Designing a minibinder for the RNA 2',3'-cyclic phosphodiesterase of Actinoplanes

What can a small protein do with a tyrosine whose next neighbor in the chain is an arginine? One residue offers a flat aromatic face, the other a positive charge, and a binder has to satisfy both at once. This pair sits at the middle of the site considered here, on an RNA 2',3'-cyclic phosphodiesterase from Actinoplanes, with more arginines and a few greasy residues around it. The binder is a minibinder of 68 residues, built from three helices. All structures and all binding outcomes below are computed predictions; nothing here has been measured.

The target chain: MAVFPPAAAREDLLGRLPAGARFARPSKWHITLAFLGQVEDFRTAEVAEALAAAPRPPAFRLRLAGAGRFGAVIWTGVGGDVQALGELRESVRVALDGAGFTIDTRPFRPHLTVSYRTERGLSAALEGYAGPEWPVTGIALVESLLGNYHTLHEWPLPPGGQ
The starting binder: RYRFIRRQLRRLYRVLRRLERRGPNGRLYRRMRRVIRDARDAFGYAYDYQAAGDFFEEELEEIRRAMR

Folding the sequences together gives this model.
């Protein structure tokens, strides 16, 4: 389960990164809400049903901002309505738990991973980054096959208020 | 998680040993050593260890092409 930034947000971040630097493909850039590992095919429908029933907050706005690291993992942070994002993630966690799918229990730290490898200048380029604000209008259930993402389901958020 | 990570690291180490036999002071050997160091570190922190694995598989394919 993930939120995918729109093309404009991806293009802005891409323009921030140094030319010639190695990083994860922009089409795969995402903010992970839940990682399920390997799920048997017959249980994929159970996952989708649980997520379809999960309460979702109204659409809210995020921005990509800042620099961070988890060891060799280099990421940009998430700003904006991070409280709404946390509520969305908790709703997803609770729905999956109720269907028998337990996810990582570490504190939720929203981020967008740019690289899983140490890369010269990449973390420094993200220092002080402040990307454009963008709407989160939906969430996606995605599978990885041969290193490529395939969307299995998408669920919209209700229209956002002020 | 543990079995996935062990399998991925085994794949990386297999290629490292091939490069060592070809020349332990070579550019590709040194690159592969750094890739493995970063992979061990990244797998320790990543929530989405499949995404980490996919990333390093792309690195591995690049090195394999350079070996030819």
């Amino acid at each position: 389960m993930a939120v995918f930034p729109p093309a404009a947000a991806r293009e802005d971040l891409l323009g921030r990164l140094p030319a010639g630097a190695r990083f994860a493909r922009p089409s795969k850039w995402h903010i992970t809400l839940a990682f399920l590992g390997q799920v048997e095919d017959f249980r994929t429908a159970e996952v989708a049903e649980a997520l379809a029933a999960a309460p979702r907050p109204p659409a809210f706005r995020l921005r990509l901002a800042g620099a961070g690291r988890f060891g060799a993992v280099i990421w940009t942070g998430v700003g904006g309505d991070v409280q709404a994002l946390g509520e969305l993630r908790e709703s997803v966690r609770v729905a999956l738990d109720g269907a028998g799918f337990t996810i990582d229990t570490r504190p939720f730290r929203p981020h967008l991973t740019v690289s899983y490898r140490t890369e010269r200048g990449l973390s420094a380029a993200l220092e002080g980054y402040a990307g454009p604000e963008w709407p989160v209008t939906g969430i996606a259930l995605v599978e990885s096959l041969l290193g490529n993402y395939h969307t299995l389901h998408e669920w919209p958020l209700p229209p956002g208020g002020q | 998680r543990y079995r996935f990570i062990r399998r991925q690291l085994r794949r990386l180490y297999r290629v490292l040993r091939r490069l060592e036999r070809r020349g332990p002071n070579g550019r590709l050997y040194r690159r592969m050593r750094r890739v493995i160091r970063d992979a061990r570190d990244a797998f320790g922190y990543a929530y989405d260890y499949q995404a980490a694995g996919d990333f390093f598989e792309e690195e591995l394919e690049e090195i394999r092409r350079a070996m030819r």

The central pair is Tyr116 and Arg117 of the target. In the starting model, the binder's third helix lays Phe55 and Phe56 over both, while Asp38 on the second helix forms a salt bridge with Arg117. Near the target's Phe35 lies the binder's loop between helices two and three. Each variant below is compared with the parent, meaning the best design so far.

Problem: Binder residue Asp48 sits in that loop and packs against the target's Phe35. Take the substitution Asp48→Thr. Does the variant bind more tightly or more loosely than the parent?

Solution: More loosely, by prediction, so the parent is unchanged. Thr48 has no well-defined position in the model. A possible reason is the loss of a negative charge near a target surface rich in positive ones.

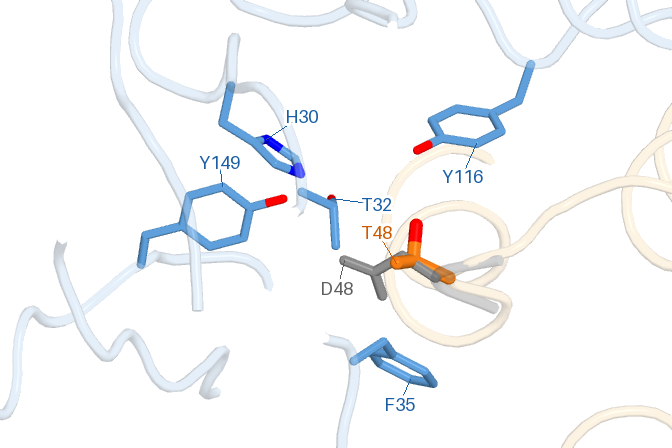
Close-up of Asp48→Thr, old side chain gray and new one orange, with target residues His30, Thr32, Phe35, Tyr116 and Tyr149 in blue. In every panel, a dashed line is a polar contact in that particular model; only those that persist from model to model count as bonds in the text.

Problem: Ala51, on the binder's third helix, rests its small side chain on the target's Tyr116. Given Ala51→Leu, would you keep the variant or drop it?

Solution: Drop it; predicted binding suffers. The model cannot place Leu51 with confidence. Leucine is much larger than alanine, and there is probably too little room for it against the tyrosine.

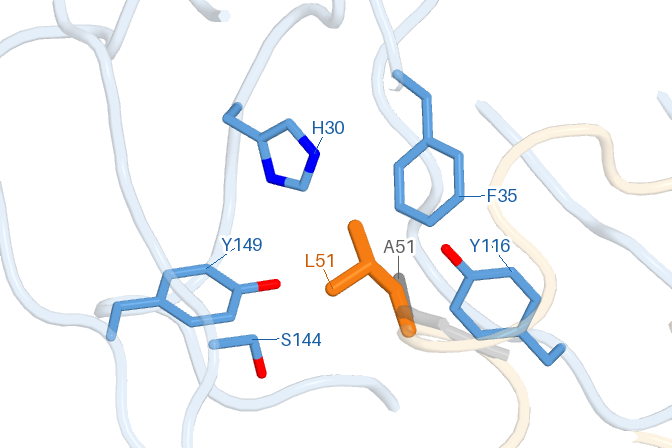
Close-up of Ala51→Leu, with target residues His30, Phe35, Tyr116, Ser144 and Tyr149.

Problem: Phe56, also on helix three, covers both Tyr116 and Arg117 of the target. A colleague believes that Phe56→Ile gives a poorer binder than the parent. Is that so?

Solution: No, predicted binding is comparable, and the parent stays. Ile56 keeps Arg117 but gives up Tyr116. The binder's Ala46 now touches Tyr116, and its Phe55 and Glu59 reach Arg22. Isoleucine is still hydrophobic, and these neighboring contacts may make up for the missing ring.

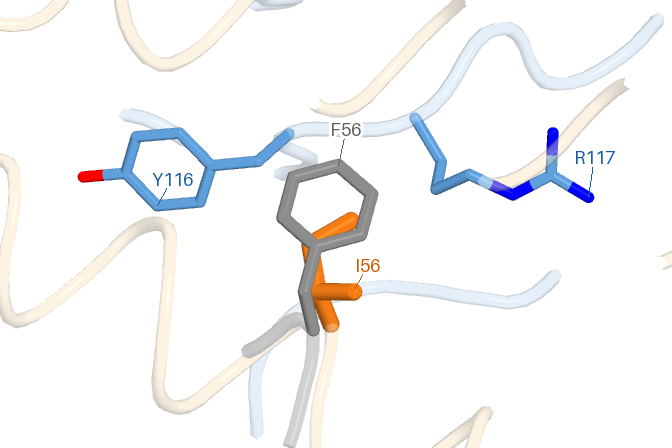
Close-up of Phe56→Ile, with target residues Tyr116 and Arg117.

Problem: Glu58, further along helix three, forms a salt bridge with the target's Arg25. Is the Glu58→Ser variant predicted to bind more strongly?

Solution: No, it appears to bind more weakly, and it is set aside. Ser58 makes no lasting contact with the target. Serine carries no charge, so the likely cost is the salt bridge itself.

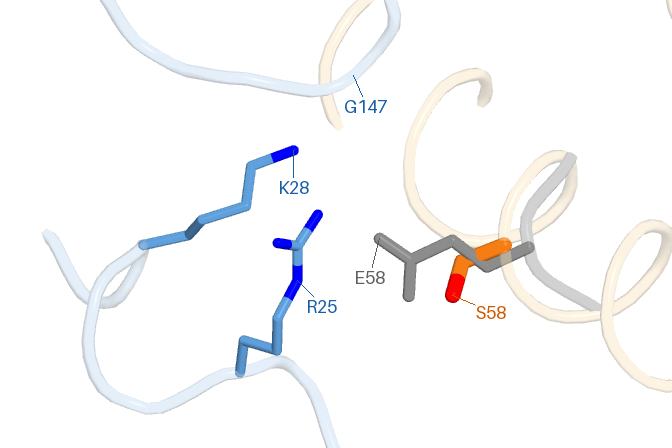
Close-up of Glu58→Ser, with target residues Arg25, Lys28 and Gly147.

Problem: Ala42, near the end of the binder's second helix, packs on the target's Tyr116. Does Ala42→Ser disrupt the association?

Solution: No, association is predicted to improve, and Ser42 joins the parent. The serine still packs on Tyr116, and its side chain now also hydrogen-bonds to that residue's backbone. The added polar contact, gained at almost no cost in size, probably explains the benefit.

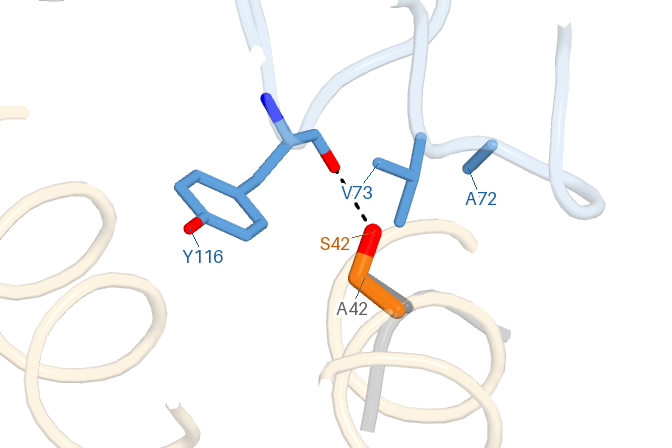
Close-up of Ala42→Ser, with target residues Ala72, Val73 and Tyr116.

Problem: Two substitutions now come together, Arg31→Met and Phe55→Met. Arg31 on helix two lies near the target's Arg22 and Arg117, like charge facing like. Phe55 on helix three packs on Phe23, Ala24, Ser115, Tyr116 and Arg117. Is the double variant tighter or looser than the parent?

Solution: Much looser, by prediction, and neither change is kept. Neither methionine settles into a confident position. Losing the ring of Phe55 could account for much of this, but the pair was changed at once, so the blame cannot be divided.

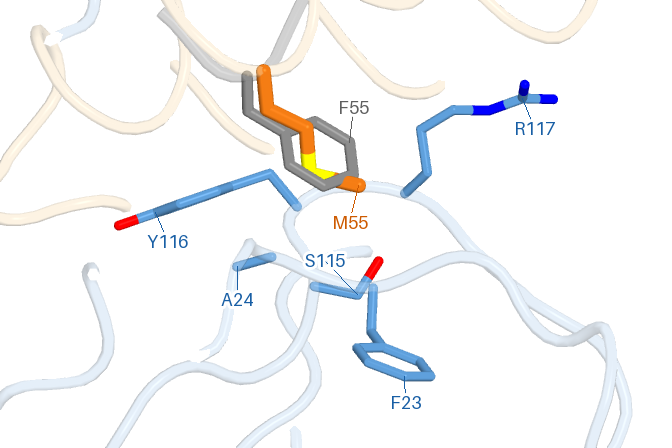
Close-up of Phe55→Met, with target residues Phe23, Ala24, Ser115, Tyr116 and Arg117.

Problem: Tyr49 opens the binder's third helix and packs on the target's Phe35. With Tyr49→Pro, do we keep the variant or drop it?

Solution: Keep it; predicted binding improves, and Pro49 enters the parent. Proline still packs on Phe35. Elsewhere, the backbone of Ala46 gains a hydrogen bond to Arg106, and Tyr47 reaches Phe70 and His111, while Asp48 leaves Phe35 and Asp54 loses a salt bridge with Lys28. Proline is rigid, and it may hold the start of the helix in a favorable shape.

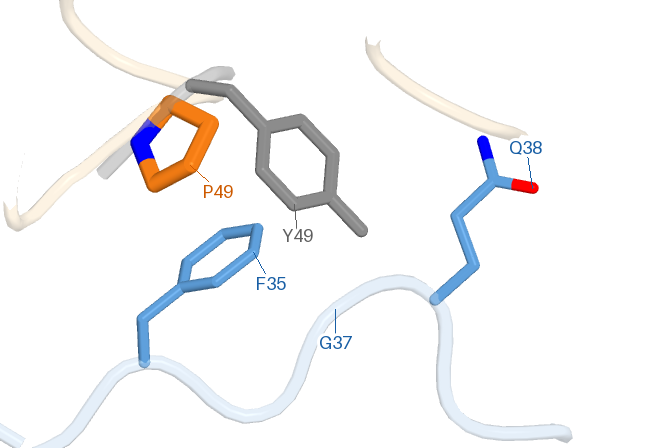
Close-up of Tyr49→Pro, with target residues Phe35, Gly37 and Gln38.

Problem: Consider Phe55→Asp together with Phe56→Met. In the present parent Phe55 packs on Arg22, Phe23, Ala24, Ser115, Tyr116 and Arg117, and Phe56 on the last two. My colleague expects poorer binding than the parent's. Is that right?

Solution: Your colleague is right, and the predicted loss is large; the parent stands. Asp55 only grazes Arg22, Ala24, Tyr116 and Arg117, whereas Met56 keeps both of its partners. New salt bridges, Arg1 with Asp104 and Asp54 with Lys28, do not rescue the design. A small charged side chain is a poor stand-in for a ring in a greasy contact, though the two changes were not tested apart.

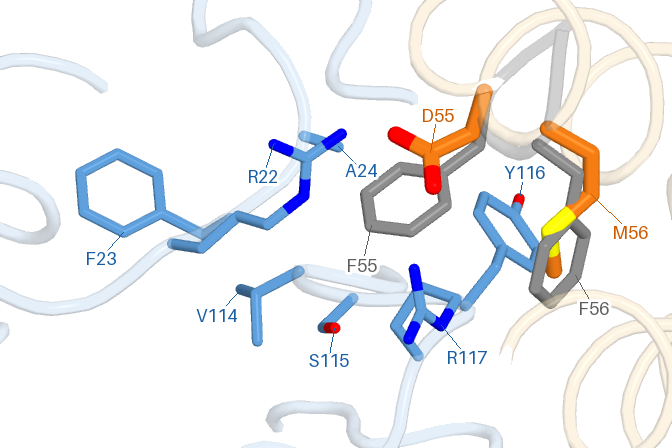
Close-up of Phe55→Asp and Phe56→Met, with target residues Arg22, Phe23, Ala24, Val114, Ser115, Tyr116 and Arg117.

Problem: Gly44, at the end of helix two, has only a faint contact with the target's Arg106. Is the Gly44→Ala variant predicted to bind more strongly?

Solution: No, it appears comparable, and the glycine remains in the parent. Ala44 meets Arg106 just as faintly. One extra methyl group probably adds too little to matter.

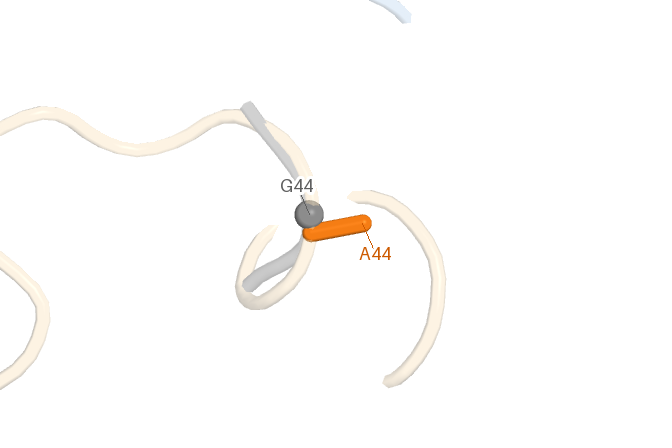
Close-up of Gly44→Ala, with no target residue close enough to be drawn.

Problem: Tyr45, nearby on helix two, packs on the target's Phe70 and Gly71, and its backbone hydrogen-bonds to Arg106. Does Tyr45→Lys disrupt the association?

Solution: It is predicted to leave association unaffected, so the parent keeps its tyrosine. Lys45 retains Phe70 and the backbone hydrogen bond; contact with Gly71 is lost, both here and from Asp41. Lysine's long hydrocarbon stretch can probably cover Phe70 about as usefully as the ring did.

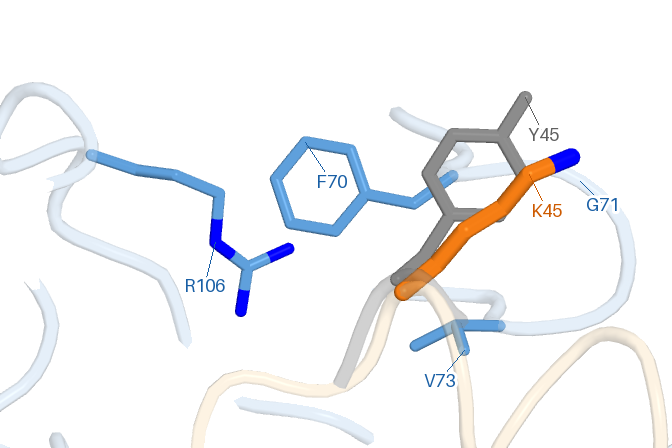
Close-up of Tyr45→Lys, with target residues Phe70, Gly71, Val73 and Arg106.

Problem: Now Tyr45→Lys returns with a companion, Gly23→Asp. Gly23 lies in the loop between the first two helices and has no steady contact with the target; Tyr45 touches what it did before. Is this variant tighter or looser than the parent?

Solution: Much tighter, by prediction, and both substitutions are carried forward. Lys45 behaves as it did alone, and Asp23 still touches nothing steadily. Phe4 of the binder gains contact with the target's Phe35, and Arg1 moves out of the reach of Arg106. Since Lys45 alone changed little, the gain seems to need Asp23, but Asp23 was never tried by itself. The contacts do not fully explain the size of the effect.

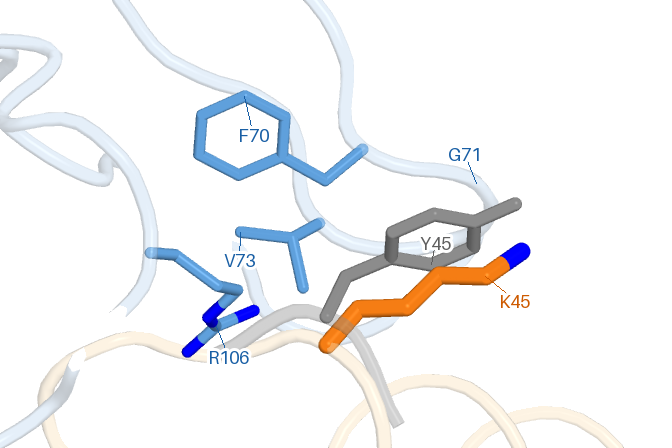
Close-up of Tyr45→Lys from the variant that also carries Gly23→Asp, with target residues Phe70, Gly71, Val73 and Arg106.

Problem: Val35, on helix two, packs on the target's Arg117. Would you keep Val35→Ile or drop it?

Solution: Either way; predicted binding hardly shifts, and the parent keeps valine. Ile35 still packs on Arg117, though Phe55 and Glu59 no longer pack on Arg22. The two side chains are close in size and character, which probably explains the tie.

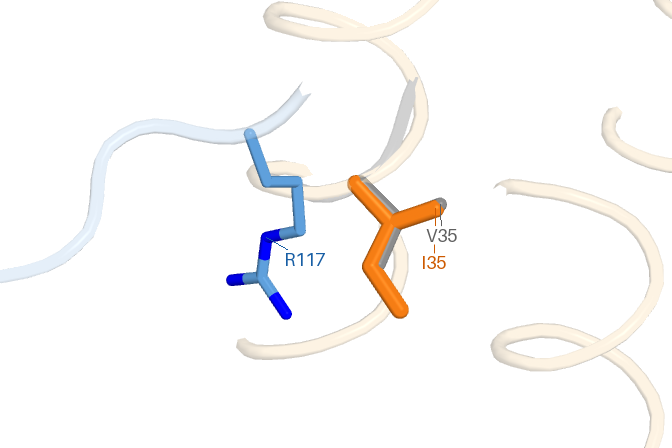
Close-up of Val35→Ile, with target residue Arg117.

Problem: Add a neighbor: Val35→Ile with Ile36→Val. Val35 packs on Arg117 as before, while Ile36 has no steady target contact. Is the double variant, as my colleague thinks, a poorer binder than the parent?

Solution: No, it is predicted to be comparable, and neither change is adopted. Ile35 holds Arg117, Val36 touches nothing steadily, and the same two contacts with Arg22 are lost. Both exchanges are mild ones between greasy, branched side chains.

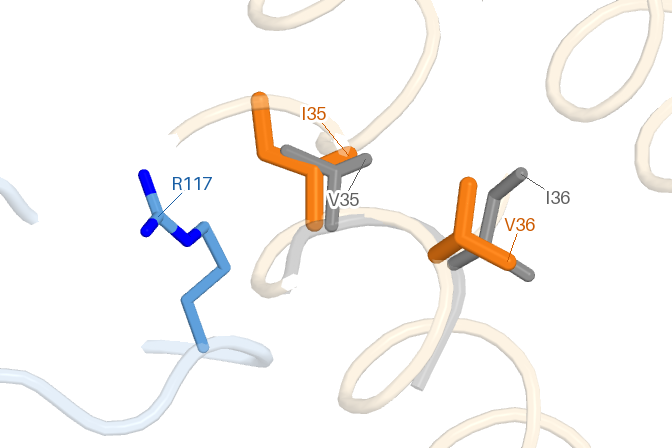
Close-up of Val35→Ile and Ile36→Val, with target residue Arg117.

Problem: Pair Val35→Ile instead with Ile5→Ala. Ile5, on the first helix, makes no steady contact with the target; Val35 packs on Arg117. Is this variant predicted to bind more strongly?

Solution: No, it appears to bind far more weakly, and the parent is unchanged. Yet the target contacts match those of Val35→Ile alone, which was neutral. Suspicion therefore falls on Ala5. A smaller side chain there may loosen the binder's own packing, something the contacts cannot show.

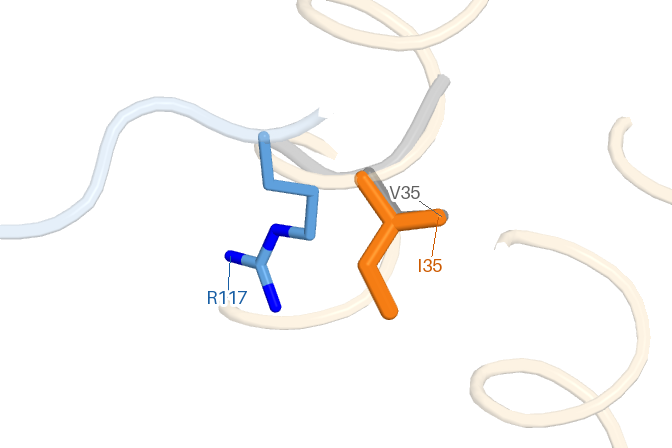
Close-up of Val35→Ile from the variant that also carries Ile5→Ala, with target residue Arg117.

Problem: Phe4, on the first helix, packs on the target's Phe35 and Gln38. Arg64, on the third, touches nothing steadily. Does the combination of Phe4→Ile and Arg64→Gln disrupt the association?

Solution: Yes, association is predicted to weaken, and both residues stay as they were. Ile4 merely brushes Phe35 and Gln38, and Gln64 remains without a partner. The missing aromatic ring is a plausible cause, but Arg64 changed too and cannot be cleared.

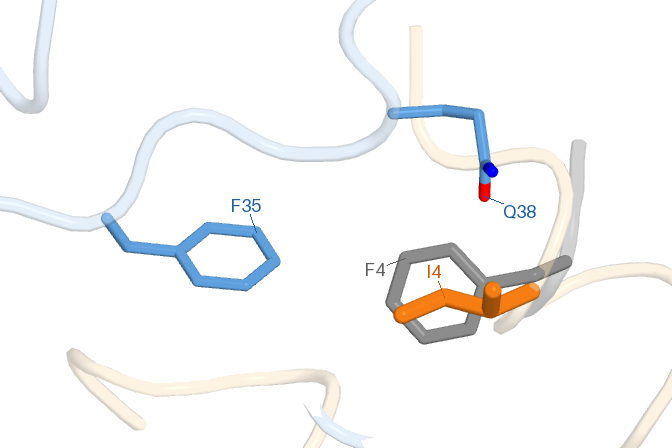
Close-up of Phe4→Ile, with target residues Phe35 and Gln38.

Problem: Tyr13, midway along the first helix, has no steady contact with the target. Does Tyr13→Glu make a tighter or a looser binder than the parent?

Solution: Neither; it is predicted to bind about as well, and the tyrosine stays. Glu13 has no target contact either. So far from the interface, even a change from ring to charge probably goes unnoticed.

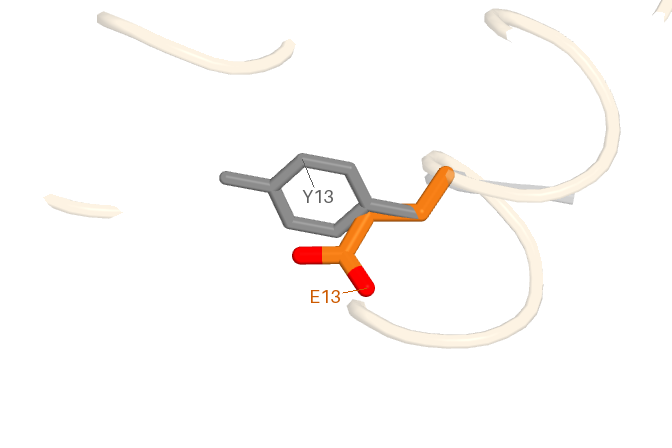
Close-up of Tyr13→Glu, with no target residue close enough to be drawn.

Problem: Return to Ser42, whose side chain hydrogen-bonds to the backbone of Tyr116 while packing on that residue. Do we keep Ser42→Ala or drop it?

Solution: Drop it; predicted binding suffers badly. Ala42 still packs on Tyr116, but the hydrogen bond is gone, and Phe4 loses Phe35. Alanine has no polar group to offer, which agrees with the gain seen when serine first arrived.

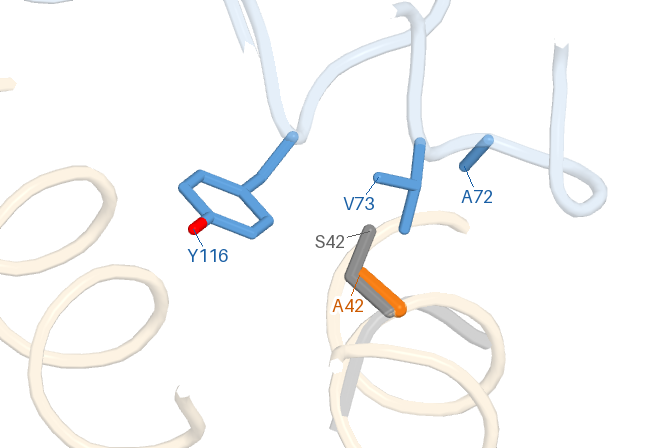
Close-up of Ser42→Ala, with target residues Ala72, Val73 and Tyr116.

Problem: Tyr47, in the loop before helix three, packs on the target's Phe70, Asp104, Arg106 and His111, and its side chain hydrogen-bonds to the backbone of Pro107. My colleague holds that Tyr47→Glu binds more poorly than the parent. Do you agree?

Solution: Yes, and the predicted drop is large, so tyrosine stays. Glu47 keeps only His111, and Phe4 again loses Phe35. Glutamate has no ring to spread over these residues, and its negative charge is unlikely to suit Asp104.

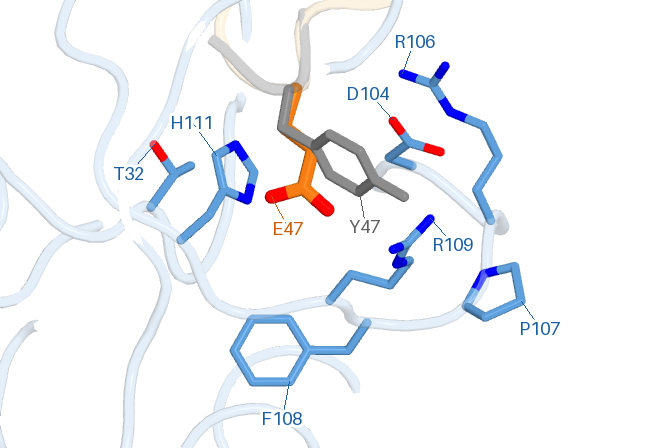
Close-up of Tyr47→Glu, with target residues Thr32, Asp104, Arg106, Pro107, Phe108, Arg109 and His111.

Problem: Arg34, on helix two, places its positive charge near that of the target's Arg117. Is the Arg34→Asp variant predicted to bind more strongly?

Solution: No, it appears comparable, and the arginine remains. Asp34 only skims Arg117. The like charges no longer face each other, but no salt bridge forms in exchange, which may be why little changes.

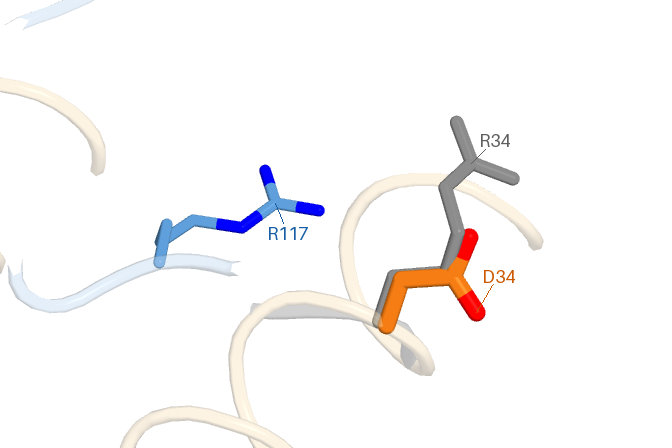
Close-up of Arg34→Asp, with target residue Arg117.

The best design, then, is the parent that has stood since Gly23→Asp and Tyr45→Lys came in together. It also carries Ala42→Ser and Tyr49→Pro, and it is predicted to bind far better than the starting design.

The final binder: RYRFIRRQLRRLYRVLRRLERRDPNGRLYRRMRRVIRDARDSFGKAYDPQAAGDFFEEELEEIRRAMR

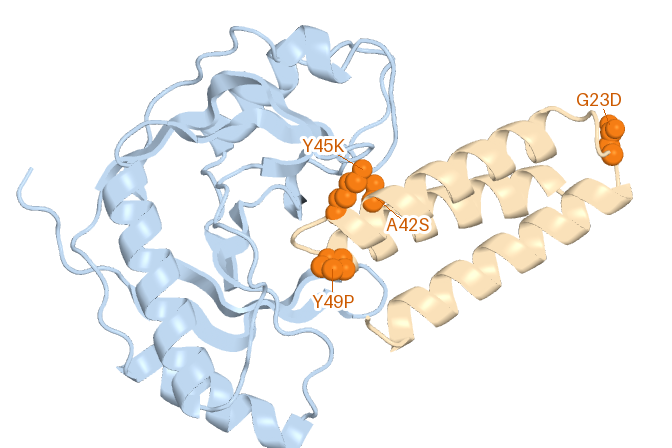
The whole final complex, target pale blue and binder pale orange, with the side chains that differ from the start shown as orange spheres.

What does this target want from a binder? The predictions favor a small side chain that can hydrogen-bond at position 42, against Tyr116; serine gains there, and reverting it costs dearly. Position 51, facing the same tyrosine, favors alanine over bulky leucine. Position 47 favors tyrosine, which combines a broad ring with a polar group. Positions 55 and 4 appear to want phenylalanine, with some doubt, because every replacement there came with a second change. Around the target's arginines, acids look useful: losing Glu58 costs binding, and Asp38, Glu59 and Glu62 form salt bridges in the final model, though those three were never varied. Asp48 is preferred to threonine, and proline suits position 49.

Some positions are forgiving. Isoleucine at 56 or 35, alanine at 44, glutamate at 13 and aspartate at 34 change little. Lysine at 45 is neutral alone and belongs to a large gain only alongside Asp23. What to avoid, on these predictions, is trading a ring for a small or charged side chain in the greasy contacts, crowding Tyr116, or giving up an acid that pairs with an arginine. Nor should residues that never touch the target be assumed free to change: the variant carrying Ile5→Ala fares far worse with its target contacts seemingly intact.